The target is a YopX protein domain-containing protein: MQAGKYYVGDLCYVLNDRWDEVCDLIIVDHKCLDGEFELKDGTRFAIYGTKWGDGVYRDQHGNGYPVDSGSIGCVLVEDITEGELDDGLGNIFDFKESFTTDSDDGIIQIGDVEIDTRGESDDEEDYDEYFDEEE

The starting minibinder is: PKFPRNLFGRAKEIAREGRKEGKTVDEIIEEFERYLRESGLIDSEKVLLLHVLRAREVVENMFAQQ

Predicted complex (target, then binder):
Amino acid sequence: MQAGKYYVGDLCYVLNDRWDEVCDLIIVDHKCLDGEFELKDGTRFAIYGTKWGDGVYRDQHGNGYPVDSGSIGCVLVEDITEGELDDGLGNIFDFKESFTTDSDDGIIQIGDVEIDTRGESDDEEDYDEYFDEEE
Amino acid sequence: PKFPRNLFGRAKEIAREGRKEGKTVDEIIEEFERYLRESGLIDSEKVLLLHVLRAREVVENMFAQQ
């Protein structure tokens, strides 16, 4: 992935207007592919399935990543349609150099950001805080 | 949020009950897919299929813990 400012989190919130195209790219032969992909408009993204689907996952810094599509990824903020970034519940990082993405047994690596999705939140209060705070 | 919340929670509930009844992963995922189609919560066939395929991965992970 090129250097730049990225949204990291569930891409269903910030690529909602192009989500059918995301499905077209990652669904192959009755499987969901993980990895790096490119939309027809040239937008690159990475996407990886979480171990347990929905929930709030944490990175090594304690940042939260709410998930509704069972996946976490990244996309350049500049490639997000105006207004959709506000729907994003993930986090923003500025990667100063090009970086790699990977996943191993539910540990999702996005550059130097590590999101361990092997630990289900046993406490639904964490999930509700991200959504119920707005009333 | 633009997606219905907790769809994978529903899949996990179906899996937990199905395991008590000796159902296979295939039977559990067929039940989950029927739930999605009958609920009308997802109107895109592509998005519905994505959820079914992601849910299968999750249910397989649940079975592998035993």

All structures and outcomes here are computed, not measured, and binding changes reflect how a model rates each variant's predicted interface.

## Round 1

The binder's Lys12 hydrogen-bonds to the backbone of target Trp52, and its Gln65 rests against the same residue. What does K12R+Q65N do?

Predicted binding is essentially unchanged, so the starting sequence remains the working design. Arg12 keeps the hydrogen bond, as suits another long, positive side chain, while the shorter Asn65 only grazes Trp52.

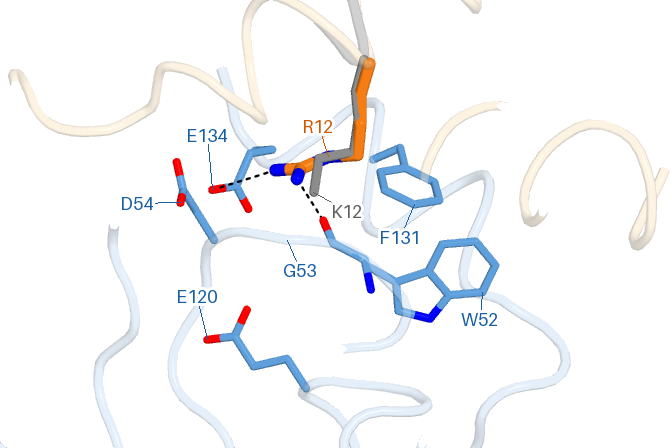
K12R near target Trp52 and Asp54, with the old side chain gray, the new one orange and target residues blue. The close-ups each come from a single predicted structure, whose polar contacts are dashed; only those that persist from model to model count as bonds in the text.

## Round 2

Gly9, in the binder's first helix, only brushes target Asp54. How does G9T fare?

It is predicted to boost binding and joins the working design. Thr9 makes a backbone hydrogen bond to Asp54, and binder Phe3 and Arg5 gain contacts with target Ser69 and Asp68. Replacing flexible glycine may steady this stretch.

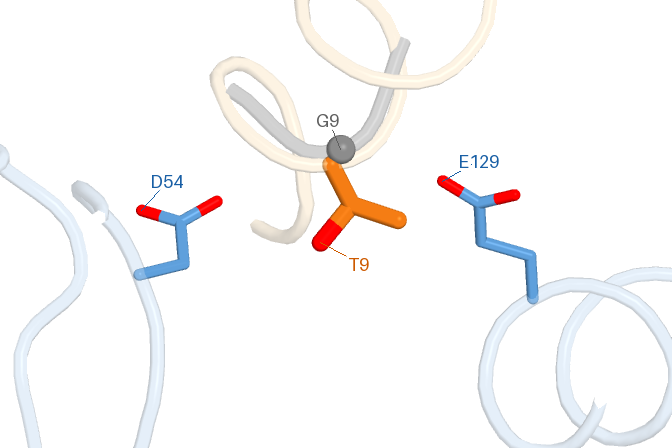
G9T with target Asp54 and Glu129.

## Round 3

Binder Lys2 forms a salt bridge with target Asp87, and binder Leu50 nestles among target Trp19, Cys23, Ile26 and Ile27. What follows from K2R+L50M?

The variant ranks about level and is set aside. Arg2 loses the bridge, and Met50 keeps only Trp19 and Cys23. A new salt bridge from binder Arg5 to target Asp128 may compensate.

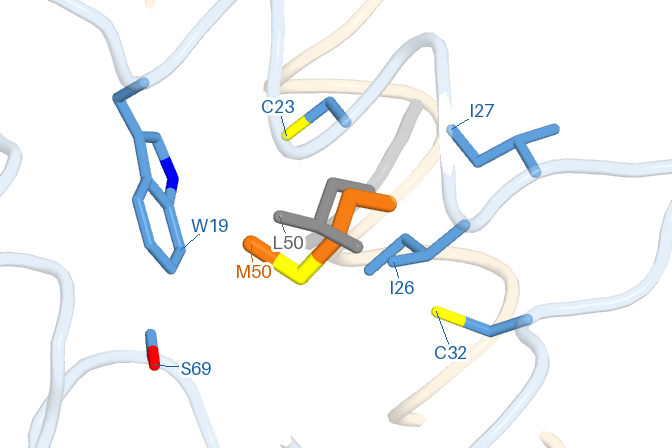
L50M among target Trp19, Cys23, Ile26 and Ile27.

## Round 4

In the binder, Lys2 pairs with target Asp87, Thr9 bonds to target Asp54, and Arg16 has no regular partner. What about K2G+T9V+R16V?

This is expected to be a weaker binder and is dropped. Val9 keeps its backbone bond and Val16 meets target Phe131, but the Asp87 bridge and binder Leu7's bond to Asp54 disappear. Removing two positive charges may hurt against so acidic a target.

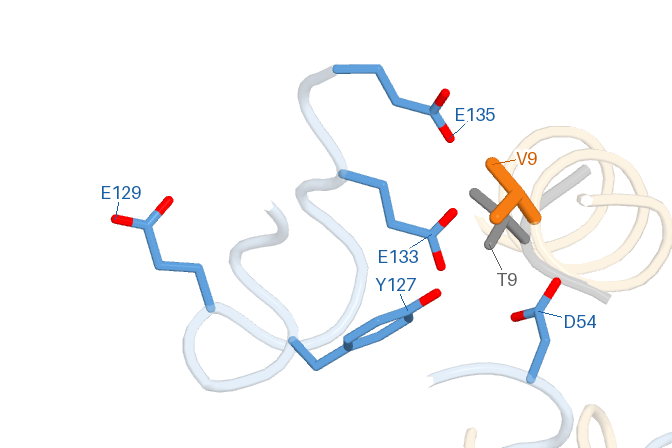
T9V with target Asp54, Tyr127 and Glu129.

## Round 5

Binder Arg5 lies against target Asp68, binder Glu57 grazes target Cys32, and binder Arg16 is free. How does R5D+R16Q+E57D compare?

It is predicted to destabilize the complex and is discarded. Asp5 puts negative charge near target Asp68 and Glu124, and binder Thr9 loses its bond to Asp54. Repulsion is a plausible cause, though the other two mutations, both out of contact, may contribute.

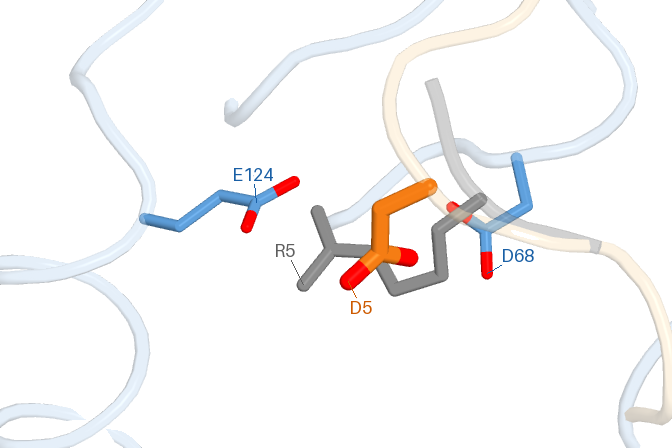
R5D beside target Asp68 and Glu124.

## Round 6

The binder's Asn6 skims target Asp54 and Asp68, while its Gln65 leans on target Trp52. Does N6G+Q65S matter?

Predicted binding hardly moves, and the working design stands. Gly6 still makes only glancing contacts and Ser65 leaves Trp52, suggesting that neither original side chain contributes much.

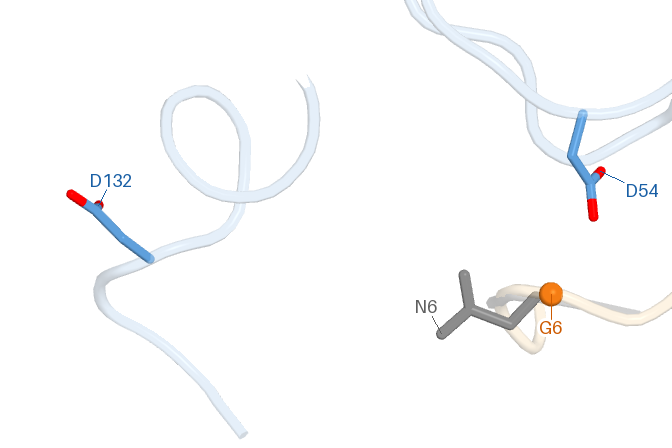
N6G with target Asp54 and Asp132.

## Round 7

Arg54, in the binder's third helix, touches target Cys32 and forms a salt bridge with target Asp34. What does R54E do?

The variant is predicted to bind more weakly and is not kept. Glu54 still reaches Cys32 but cannot pair with Asp34. The lost bridge and reversed charge probably explain the decline.

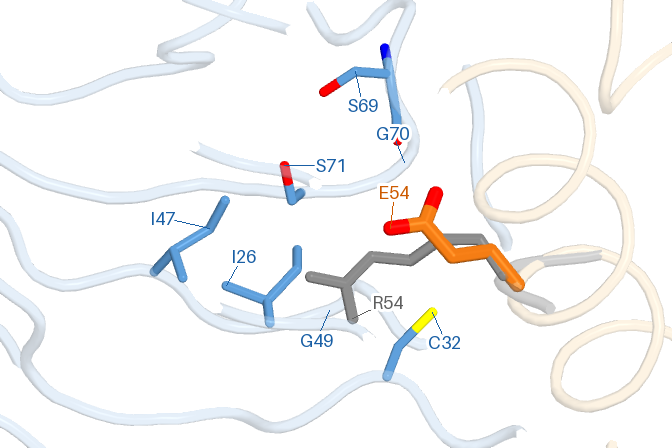
R54E near target Cys32, Ile47 and Gly70.

## Round 8

Binder Lys12 donates a hydrogen bond to the backbone of target Trp52. What happens with K12H?

Predicted binding diminishes, so lysine stays. His12 preserves that bond, but binder Phe3 loses target Asp68 and binder Thr9 loses its bond to target Asp54. A shorter, mostly neutral side chain may suit these acidic surroundings less well than lysine or arginine.

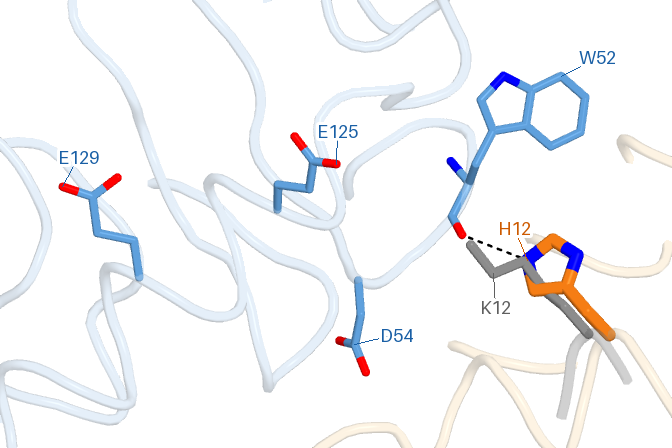
K12H with target Trp52 and Asp54.

## Round 9

Binder Glu13 has no lasting contact, and binder Leu50 sits against target Trp19, Cys23, Ile26 and Ile27. How does E13R+L50M perform?

The pair is predicted to stabilize the complex, and both mutations are carried forward. Contacts do not explain it: Arg13 finds no partner, and Met50 retains just Trp19 and Cys23. Since L50M brought no gain alongside K2R, the added positive charge may be responsible, but neither mutation is tested alone.

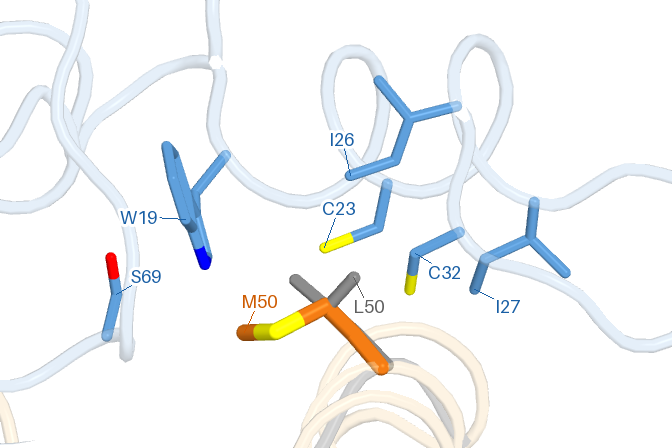
L50M with target Trp19, Cys23 and Cys32.

## Round 10

The binder's Phe3 touches target Cys12, Trp19, Asp68 and Ser69, and its Met50 touches Trp19 and Cys23. Its Arg54 meets target Cys32 and Gly70 and pairs with Asp34. What comes of F3I+M50F+R54H?

The variant ranks far lower and is rejected. Phe50 reaches more target residues, but Ile3 loses Asp68, and His54 trades Cys32 and the salt bridge for contacts at Gly49 and Gly70. The lost charge echoes R54E, though a bulky Phe50 could also disturb the fit.

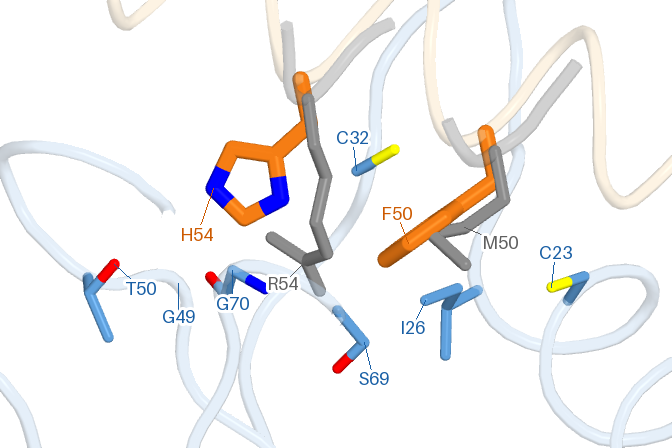
R54H and M50F near target Cys23, Cys32 and Gly70.

## Round 11

Binder Arg10 makes no sustained contact with the target. What is the effect of R10K?

Predicted binding holds steady, and the mutation is not adopted. Lys10 also stays clear of the target and preserves the charge, which probably explains the tolerance.

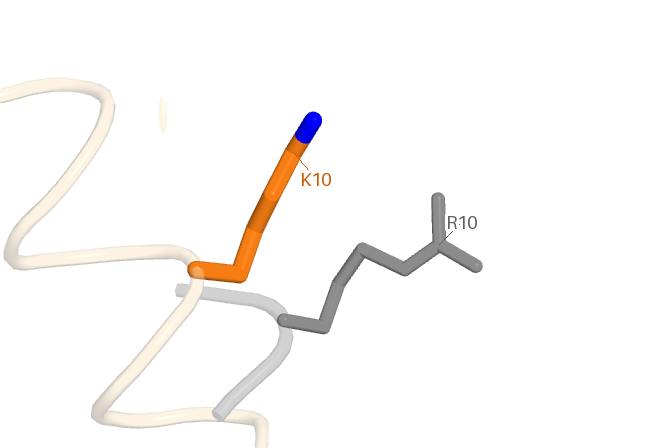
R10K, with no target residue close enough to draw.

## Round 12

Binder Arg16 now pairs with target Glu125, and binder Val58 presses against target Trp52. How does R16K+V58P rank?

It ranks lower, leaving the working design as it is. Lys16 loses the salt bridge. Pro58 still touches Trp52, but proline lacks the backbone hydrogen a helix needs and may distort this one. Either mutation could be responsible.

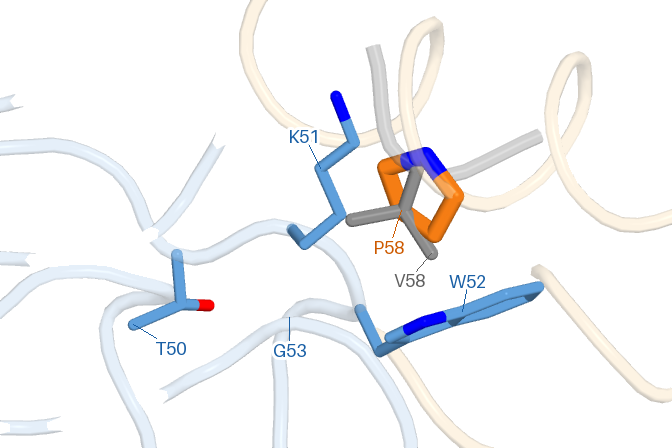
V58P beside target Lys51 and Trp52.

## Round 13

In the binder, Leu7 bonds through its backbone to target Asp54, Lys20 is free, and Glu57 grazes target Cys32. What does L7F+K20M+E57Y bring?

It is predicted to bind much more weakly and goes no further. Phe7 gives up the bond and meets target Phe131, Tyr57 touches target Lys51, and Met20 stays free. Binder Phe3 loses target Trp19, Asp68 and Ser69, suggesting that the binder's opening loop is displaced.

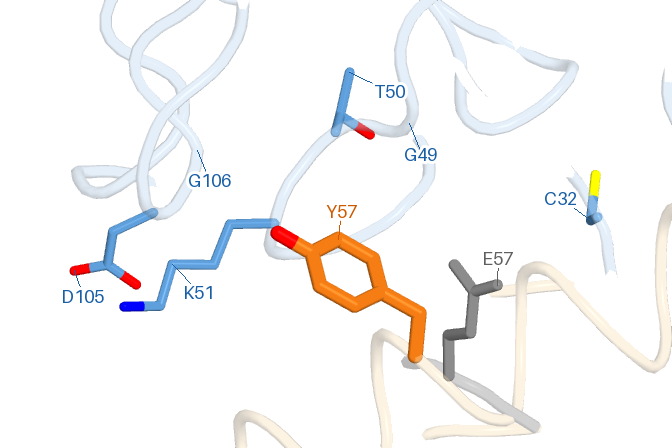
E57Y near target Cys32 and Lys51.

## Round 14

Binder Asn61 rests against target Lys51 and Trp52 and hydrogen-bonds to the Lys51 backbone. What does N61Q change?

The expected binding strength is much the same, so asparagine stays. Gln61 keeps these contacts and adds another hydrogen bond to Lys51. Either amide apparently suffices.

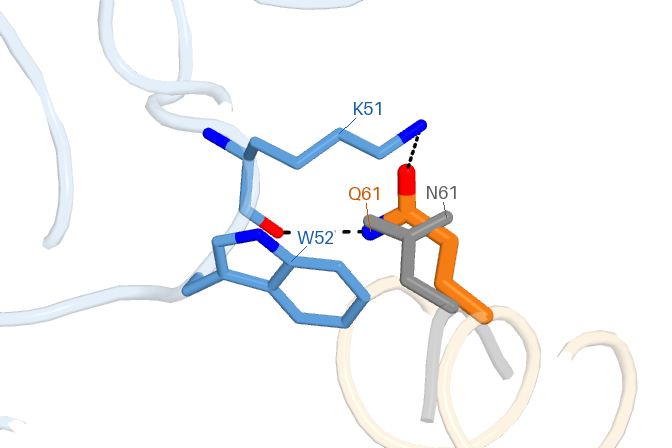
N61Q with target Lys51 and Trp52.

## Round 15

The binder's Lys2 pairs with target Asp87, and its His51 brushes target Asp68. Its Phe8 covers target Gly53, Asp54, Ser69 and Gly70, with a backbone bond to Asp54. How does K2P+F8L+H51F fare?

It is expected to be a stronger binder and becomes the working design. Pro2 meets target Asn16, Leu8 keeps Gly53 and Asp54, and Phe51 settles against Ser69. Binder Asn6 gains a backbone bond to Asp68, and binder Thr9 reaches target Glu124. Phe51 may fill room vacated by Phe8, but no mutation can be credited alone.

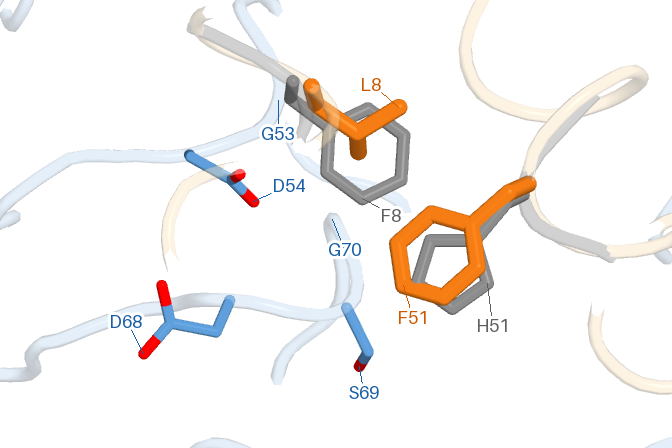
F8L and H51F around target Gly53, Asp54 and Ser69.

## Round 16

Binder Phe3 touches target Cys12, Asp68 and Ser69, and binder Asn6 bonds to Asp68. Binder Lys12 bonds to the target backbone at Trp52 and Asp54 and pairs with Glu124. What about F3M+N6G+K12R?

The ranking barely shifts, and nothing is carried forward. Met3 touches Cys12 and Trp19, while Gly6 and Arg12 keep the backbone bonds, perhaps enough to withstand losing the Glu124 bridge.

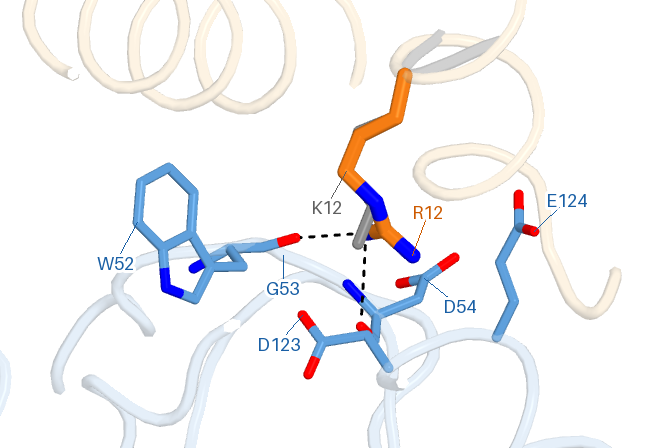
K12R near target Trp52, Asp54 and Glu124.

## Round 17

The binder's Asn6 bonds through its backbone to target Asp68, and its Arg10 has no partner. What does N6G+R10K do?

Binding is predicted to stay level, as does the working design. Gly6 makes the same bond, which needs no side chain, and Lys10 remains out of contact.

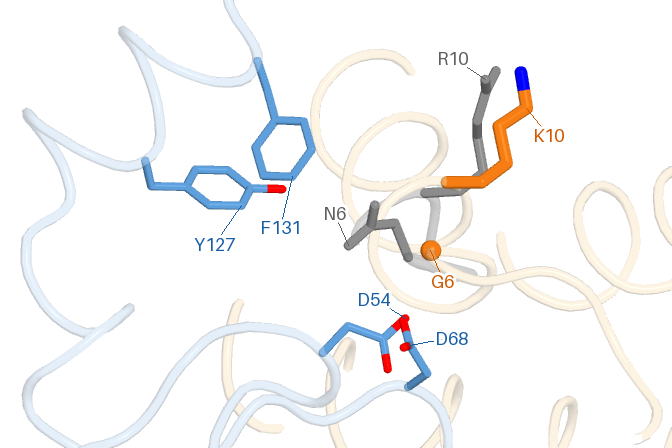
N6G and R10K, with target Asp54, Asp68 and Tyr127.

## Round 18

Binder Phe3 touches target Cys12, Asp68 and Ser69, binder Arg16 pairs with target Asp128, and binder Leu49 rests on target Ile27. What results from F3Y+R16N+L49F?

The combination is predicted to diminish binding and is dropped. Tyr3 keeps only Cys12, and Asn16 loses the salt bridge. These losses may outweigh Phe49's added contact with target His30.

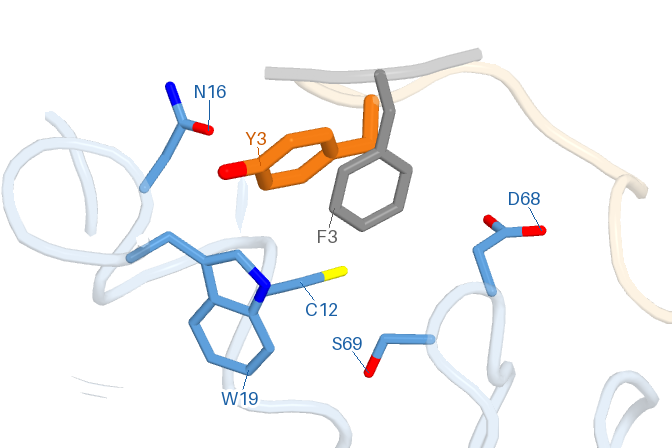
F3Y near target Cys12, Asp68 and Ser69.

## The final design

The best design carries K2P+F8L+G9T+E13R+L50M+H51F and ranks far higher than the start, with a confidently predicted interface: PPFPRNLLTRAKRIAREGRKEGKTVDEIIEEFERYLRESGLIDSEKVLLMFVLRAREVVENMFAQQ

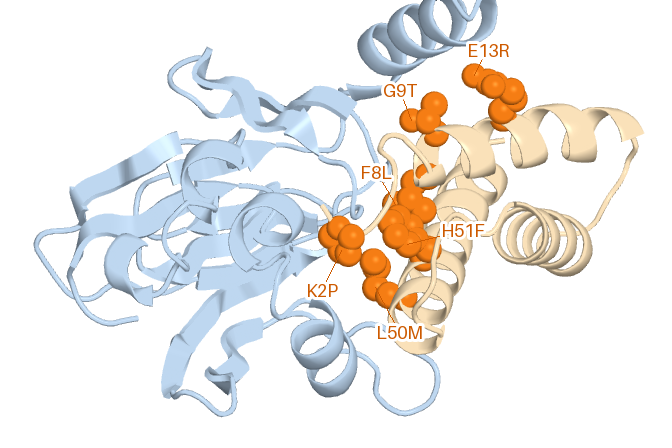
The final complex, with the target pale blue, the binder pale orange and mutated side chains as orange spheres.

## What the target wants

The predictions favor a binder whose residues 6 to 9 form backbone bonds with target Asp68 and Asp54, with threonine preferred to glycine at 9. They also favor long, positive side chains facing the target's acidic residues: in the final model, Arg5 pairs with Asp68, Lys12 with Glu124, Arg13 and Arg16 with Asp128, and Lys46 with Asp24. Arginine is preferred at 54, although its Asp34 bridge is absent from that model.

Nonpolar side chains carry much of the rest. Binder Phe3 meets target Cys12, Val47 and Met50 cover Trp19, Leu49 and Leu53 cover Ile27, Phe51 meets Ser69, and Val58 and Met62 lie against Trp52. An amide at 61 suits the target's Lys51 backbone, while positions 6, 10 and 65 tolerate the substitutions tried.

The predictions disfavor glutamate at 54 and histidine at 12. Aspartate at 5, phenylalanine at 7, proline at 58 and replacing Arg16 also look risky, though each appears only alongside other mutations.